# Tuning a nanobody against a DUF2958 protein

An aspartate on a helix stands out at this site, a negative charge among the hydrophobic side chains of nearby strands and loops. The target is a DUF2958 domain-containing protein from Alphaproteobacteria (possibly just one domain of it), and the binder is a nanobody.

Target sequence: MQLVTAEILERLKLNNATKEGDHAPVVKFFTPWANATWLIVDIDKDDEDMMFGLCDLGLGEPELGYVLLSDLEDIRGPDDQHIERDLHFRGEHPISVYAHEARRARRVVAGD

Starting nanobody: EVQLVESGGGLVQAGGSLRLSCVASGIDVRRLILAWYRQPPGNERDWVATILGRKTYYADSVKGRFTVSRDNAKNTLYLQMNSLEPEDTATYYCWDMNNNIWGQGTLVTVSS

Predicted structure:
Amino acid sequence: MQLVTAEILERLKLNNATKEGDHAPVVKFFTPWANATWLIVDIDKDDEDMMFGLCDLGLGEPELGYVLLSDLEDIRGPDDQHIERDLHFRGEHPISVYAHEARRARRVVAGD
Amino acid sequence: EVQLVESGGGLVQAGGSLRLSCVASGIDVRRLILAWYRQPPGNERDWVATILGRKTYYADSVKGRFTVSRDNAKNTLYLQMNSLEPEDTATYYCWDMNNNIWGQGTLVTVSS
């Protein structure tokens, strides 16, 4: 599946344009074969590969940071599985709220 | 068959350096989330570092001293360990998160 659609890209760029805001994440990515999760807030206006969000590799250390879209698109799990976009995810809170809850829980808590 | 084989462990004095290697076969390291773990004598395995694409992540205890890297042409993961301390004494394992495959480990002993 496509991780960042044209509609998602537009929303991510709008958030990047107002960096001072505490934006809700636009999209959630996850590994269907493991416990990694990404809540993506924005994408760089000059580099559509550079995403920012809450990154949880399933290792108990969720953190805000950058991740490259092309790196996520290259990852393969068992039986040639890919990282997927959660089609049911809705960002109902500012990213700071998700980050705070994730640090307490030692994992992203974003409704399955 | 996917296999991971660590090497480069040994005895080193405190303050010294070692570089560990993890050679993968049967799978392309570019498509993997790869990690280093270590198991001190008599203790559980602790996370050390992870590489996903071009991004690296480190446990607080090793930040600034250890560097994880990948050589795609050699299908090899590295851990450069500098400023070693006796507390770094452990068996070091590489882990393929995507397939849940562990290497057999390489022993690092740091003498005071």

Numbering is sequential along each chain, not by an antibody scheme. All structures and outcomes here are computed rather than measured, so real binding may differ.

In the starting model, the binder's CDR1 meets the target's I75 and R76, CDR2 reaches from L57 across Y66 and L68 to D71, and CDR3 touches W33, L59 and R76. Each variant is built on the current lead and compared with it.

## 1. L52F

So, the L52F variant versus the starting design: it is predicted to bind far more weakly. The binder's L52, in CDR2, rests against the target's W38 and L72, while the phenylalanine variant has no reliable bound structure. The larger ring may not fit with the loop arranged this way. The starting design remains the lead.

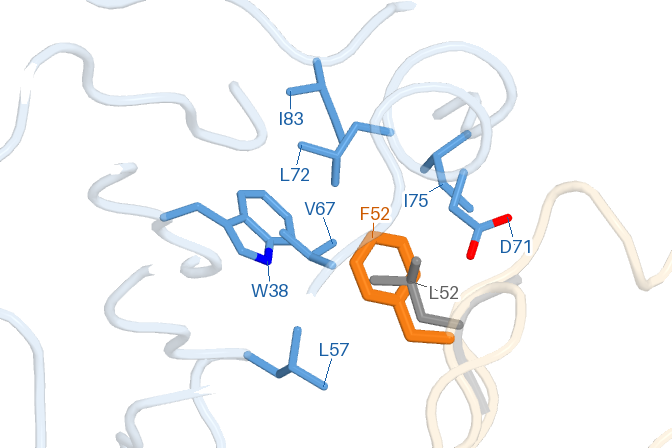
L52F near the target's W38, L72 and I75, with the old side chain in gray, the new one in orange and target residues in blue. Only one of the repeated predictions is pictured each time, with dashes for its possible hydrogen bonds; the text goes by what most predictions agree on, which may be fewer bonds.

## 2. G53P and K55L

Here's my read on G53P with K55L: probably a gain in affinity, going by the model. In CDR2, G53 only grazes the target's D71, whereas proline sits against D71 and I75. K55 lies on the target's Y66, while leucine contacts V67 and L68 and adds a backbone hydrogen bond to D71.

The neighbors adjust too: the binder's L52 trades W38 and L72 for D71, and its R54 engages S70 more closely but loses a salt bridge to D49. Proline may stiffen the loop, and leucine suits a hydrophobic strand, but their contributions can't be separated. Both carry forward.

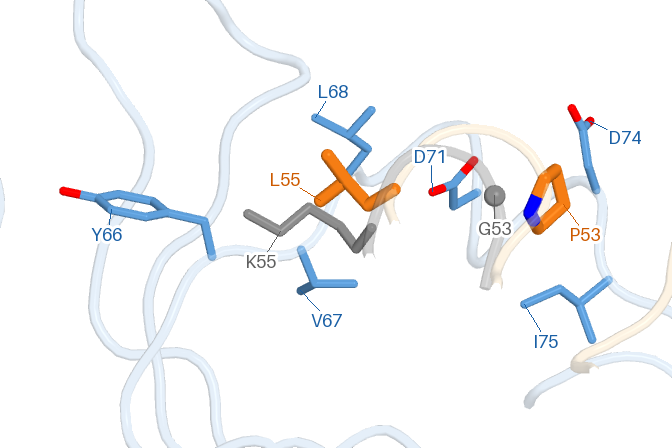
G53P and K55L beside the target's V67, L68, D71 and I75.

## 3. L55M

L55M likely favors complex formation, according to the prediction. Methionine keeps leucine's contact with the target's L68 and the backbone hydrogen bond to D71, and gains nothing obvious. Its flexible, unbranched chain may settle more comfortably, though the contacts don't explain the gain. M55 joins the lead.

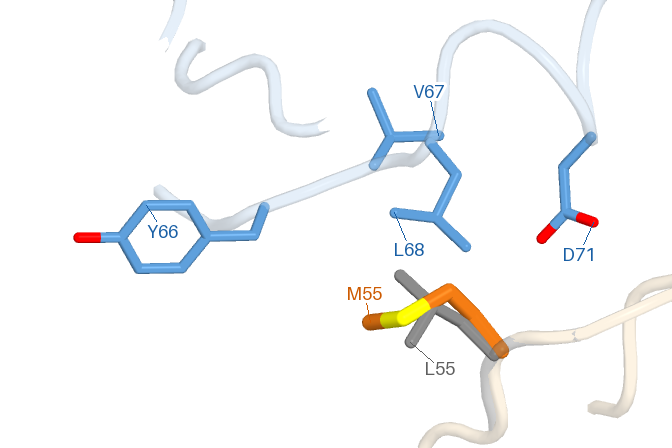
L55M near the target's V67, L68 and D71.

## 4. M97Y

M97Y on the target: probable improvement in predicted binding. In CDR3, methionine now only brushes the target's A34 and L57. Tyrosine lies against A34, L57 and L59 and hydrogen bonds to the backbone of A36 and L57.

The binder's Y37 and W47 lose contact with L59, and its T50 with L57, but the trade appears worthwhile. Tyrosine plausibly suits these loops because it offers a broad face to the leucines and polar bonding to exposed backbone. Y97 is kept.

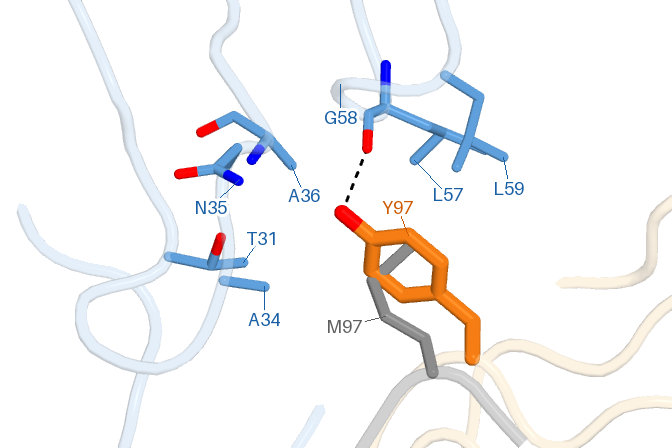
M97Y among the target's A34, A36, L57 and L59.

## 5. L32H, L52V, Y57R and N98H

For the variant with L32H, L52V, Y57R and N98H, the interface is predicted to bind far worse. No dependable complex emerges, so only the old contacts are known. The binder's L32 skims the target's R76, L52 covers D71 and I75, and Y57 and N98 hydrogen bond to the backbone of Y66 and R76, respectively. A smaller residue at 52 or a disturbed bond at 98 could be responsible. The lead is unchanged.

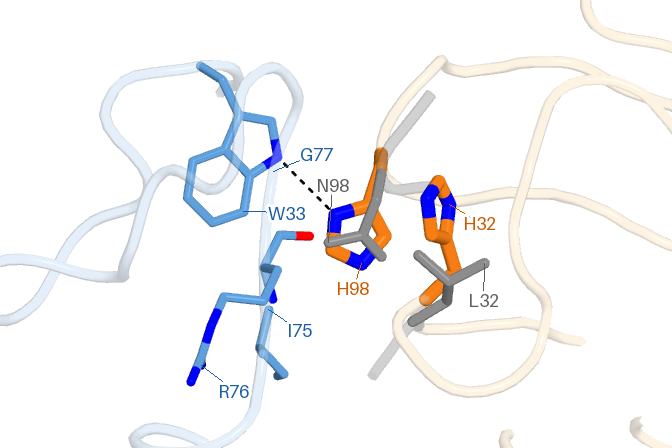
L32H and N98H near the target's W33, I75 and R76.

## 6. R54Y and Y97I

So, R54Y plus Y97I versus the current lead: expect much weaker binding, with no trustworthy model of the complex. The binder's R54 forms salt bridges with the target's D71 and D74, hydrogen bonds to S70 and leans on L68. Tyrosine has no positive charge to offer that acidic helix, and isoleucine at 97 lacks the ring and hydroxyl. Either loss could matter, and neither replacement is kept.

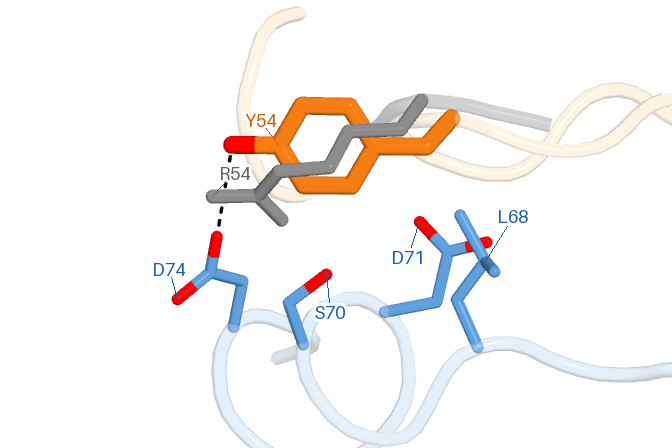
R54Y beside the target's L68, S70, D71 and D74.

## 7. M55R

Here's my read on M55R: probably a large loss in predicted affinity. In the lead's model, M55 lies against the target's V67 and L68, while the arginine variant can't be placed with any certainty. A bulky charged group is plausibly a poor match for this hydrophobic patch, even with D71 nearby. The starting lysine was accommodated, but against Y66 and before the loop's contacts shifted. M55 stays.

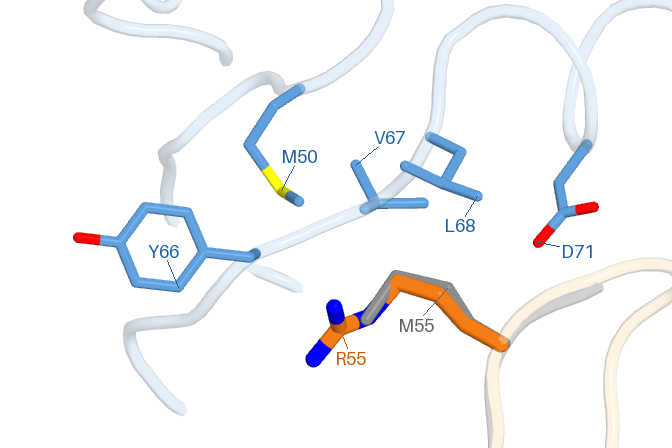
M55R near the target's M50, V67, L68 and D71.

## 8. L32Y and Y97E

L32Y with Y97E likely disfavors complex formation, and strongly so in the prediction. The binder's Y32 finds no lasting contact. E97 reaches only the target's A34, giving up L57, L59 and the hydrogen bonds to backbone, and the binder's R31 loses its salt bridge with D74.

The binder's W47, T50 and Y57 pick up contacts with the leucines, apparently without compensating. I suspect the carboxylate beside hydrophobic residues, though it isn't tested alone. The lead holds.

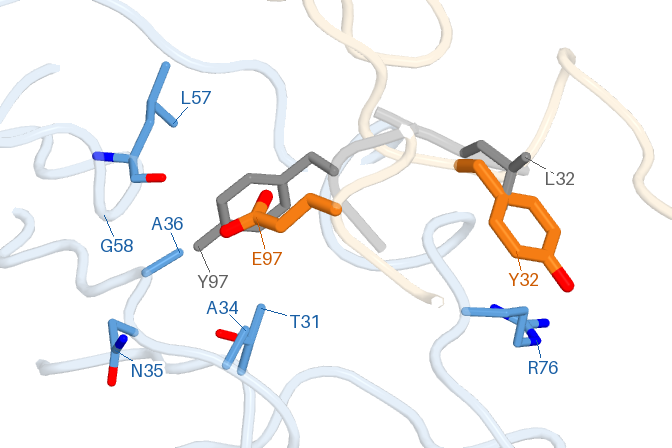
L32Y and Y97E with the target's A34, A36, L57 and R76.

## 9. L32E, T50S, Y97T and N98L

L32E, T50S, Y97T and N98L on the target: probable major impairment of modelled binding. The binder's positions 32 and 50 stay marginal. T97 retains only the target's L59, and L98 gains contact with W33 and A34 but loses the hydrogen bond to R76's backbone.

The binder's R31 also lets go of D74, and new contacts from I33, Y37 and W47 don't rescue the variant. Losing CDR3's hydrogen bonds is a plausible cost. Nothing carries forward.

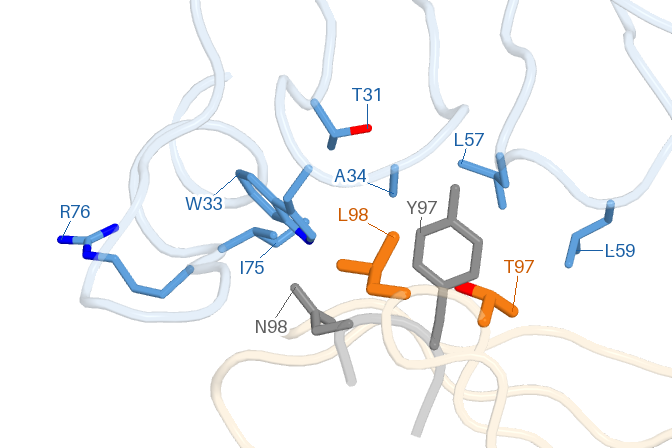
Y97T and N98L near the target's W33, A34, L59 and R76.

## 10. R31T, L32T, L52F and Y57K

For the variant with R31T, L32T, L52F and Y57K, the interface is expected to bind better. T31 gives up the salt bridge with the target's D74 but keeps the backbone-to-backbone hydrogen bond with R76, and no longer puts a positive charge beside that arginine. T32 has no stable contact. F52 covers D71 and I75 as leucine did, and K57 preserves the hydrogen bond to Y66's backbone.

Elsewhere, the binder's M55 gains the target's M50 and N98 gains W33, while Y97 loses its bond to A36. No single replacement can take the credit, and all four enter the lead.

Notice that L52F was very costly in variant 1. Position 52 has since moved from W38 and L72 toward D71 and I75, where a ring may have more room.

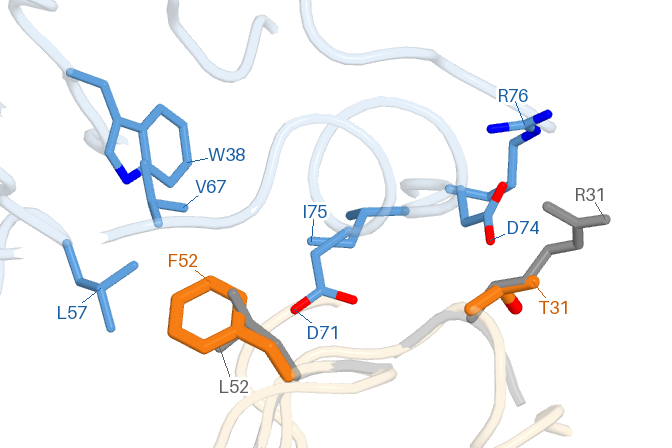
R31T and L52F beside the target's D71, D74, I75 and R76.

## 11. I33A, F52V, Y97L and N99R

So, I33A, F52V, Y97L and N99R versus the current lead: predicted binding is far weaker, and no convincing complex forms. The binder's I33 and F52 both cover the target's I75, so shrinking them may leave it exposed. Leucine at 97 has no hydroxyl for hydrogen bonding, and N99, which only grazes the target's P78, becomes large and charged. The causes can't be untangled, and the lead stands.

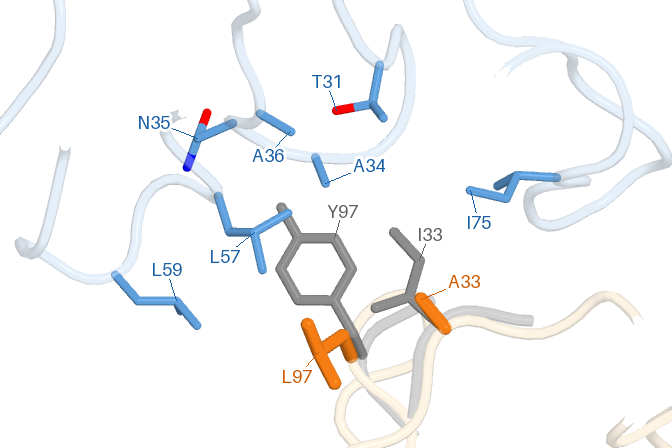
I33A and Y97L, laid onto the earlier design's pose, near the target's A34, L57, L59 and I75.

## 12. T31H, I33W, W95M and Y97V

Here's my read on T31H, I33W, W95M and Y97V: probably a steep drop in computed affinity. The binder's H31 adds a hydrogen bond to the target's D74 backbone, its W33 extends beyond I75 to T31, A36 and W38, and its M95 keeps tryptophan's contact with L59.

However, V97 holds only L59, F52 shifts off I75 toward L57, and R54 loses a hydrogen bond to S70. The new tryptophan may crowd CDR2, so added contacts need not mean a better fit. The variant is dropped.

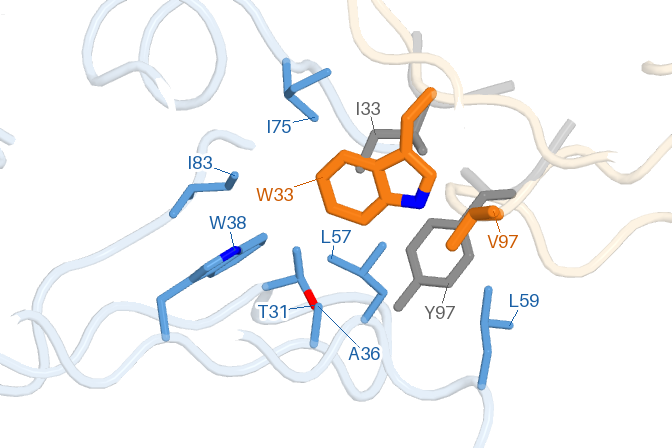
I33W and Y97V among the target's A36, W38, L59 and I75.

## 13. F52Y, P53S, Y97F and N98D

Together, F52Y, P53S, Y97F and N98D likely disfavor complex formation by a wide predicted margin. The model offers no credible bound arrangement. These replacements look mild, but they add polar groups where the binder covers the target's I75, remove Y97's hydroxyl, and put a charge where N98 hydrogen bonds to R76's backbone. Any of them might contribute, and none is kept.

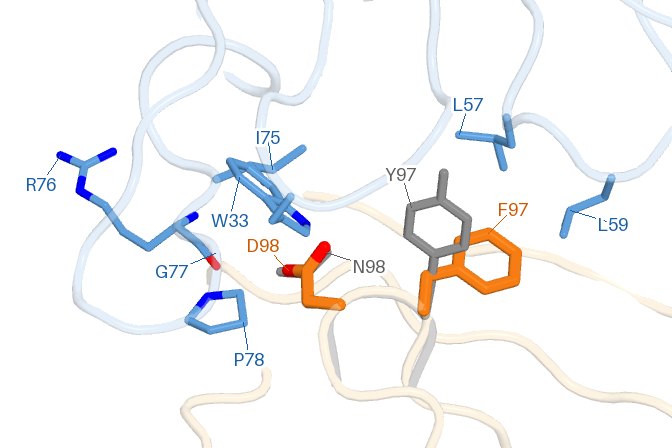
Y97F and N98D, laid onto the earlier design's pose, near the target's W33, L57, L59 and R76.

## 14. P53G, K57Y, Y97M and N98P

P53G, K57Y, Y97M and N98P on the target: probable severe impairment of predicted binding, with no well-defined complex. The first three restore starting residues, undoing the proline against the target's D71 and I75 and the tyrosine against L57 and L59. Proline at 98 can't donate a hydrogen bond to R76's backbone and may distort CDR3. The lead stays as it is.

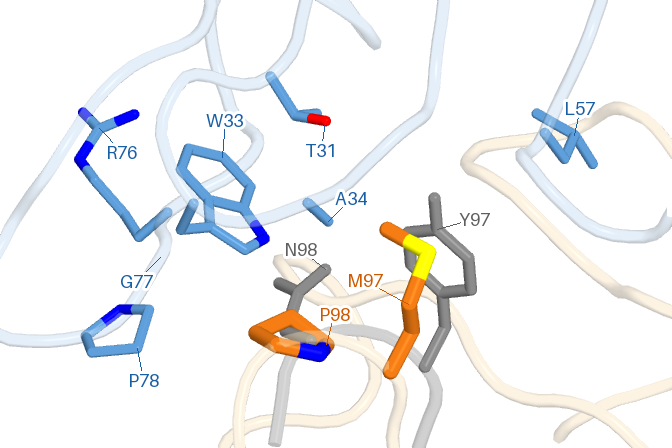
Y97M and N98P near the target's W33, A34, L57 and R76.

## 15. F52V

For the F52V variant, the interface is computed to bind much worse. Phenylalanine presses on the target's D71 and I75, whereas valine only skims them and V67. The binder's T31 loses packing against R76 and its R54 loosens from S70, despite new contacts with D74 and D49, respectively.

This isolates a replacement also present in variants 5 and 11. Valine seems too short for a space that leucine or phenylalanine can fill. F52 stays.

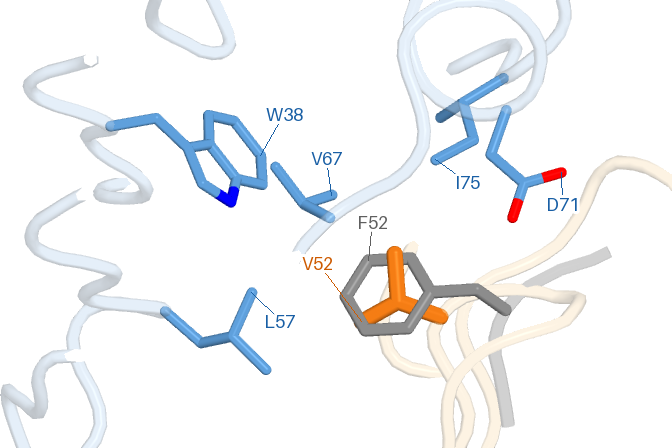
F52V beside the target's V67, D71 and I75.

## 16. T31S, T50N, F52W and P53L

So, T31S, T50N, F52W and P53L versus the current lead: expect far weaker binding, again without a reliable complex. The binder's T31 rests on the target's R76, and its T50 hardly reaches L57. F52 and P53 already sit against D71 and I75, so enlarging both may overfill that space, although the blame can't be assigned. None is adopted.

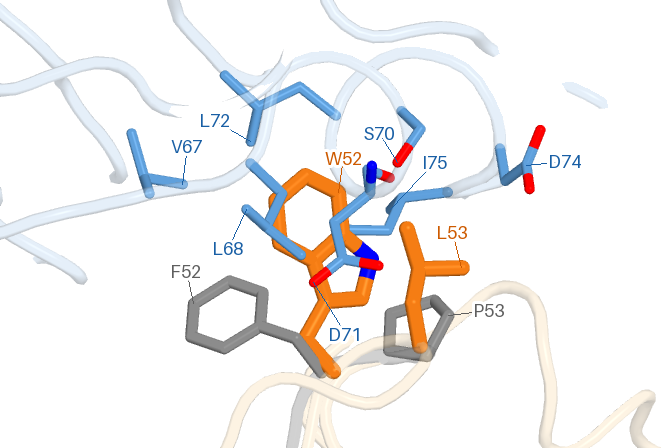
F52W and P53L, laid onto the earlier design's pose, near the target's D71, D74 and I75.

## What this target wants

The best design is variant 10, which carries R31T, L32T, L52F, G53P, K55M, Y57K and M97Y. It is predicted to bind far better than the start, and its interface is modelled with confidence.

Final nanobody: EVQLVESGGGLVQAGGSLRLSCVASGIDVRTTILAWYRQPPGNERDWVATIFPRMTKYADSVKGRFTVSRDNAKNTLYLQMNSLEPEDTATYYCWDYNNNIWGQGTLVTVSS

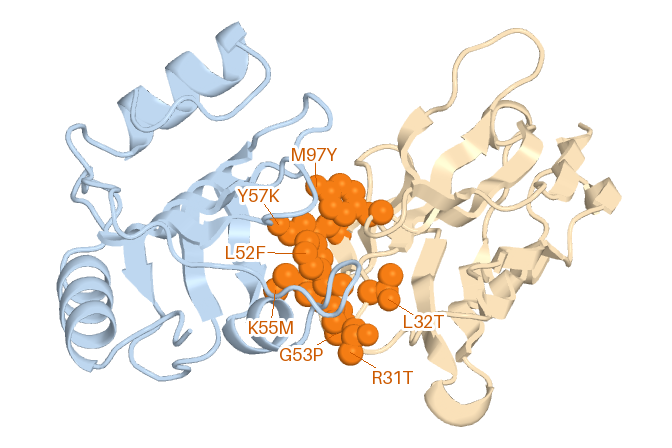
The final complex, with the target in pale blue, the binder in pale orange and side chains that differ from the start as orange spheres.

The predictions favor a CDR2 fitted around the target's D71: phenylalanine at 52 and proline at 53 against D71 and I75, arginine at 54 facing D71 and D74, and methionine at 55 on M50 and the strand from Y66 to L68. In CDR3, they favor tyrosine at 97, covering A34, L57 and L59 while hydrogen bonding to backbone. The binder's I33 on I75, W95 on L59, and T31 and N98 bonding to R76's backbone complete the interface.

The clearest things to avoid are valine at 52, arginine at 55, and phenylalanine at 52 in the unmodified starting design. Every variant that replaces Y97, R54, I33 or N98 is also predicted to bind far worse, though always with other replacements present, so the case for keeping each of those is less direct.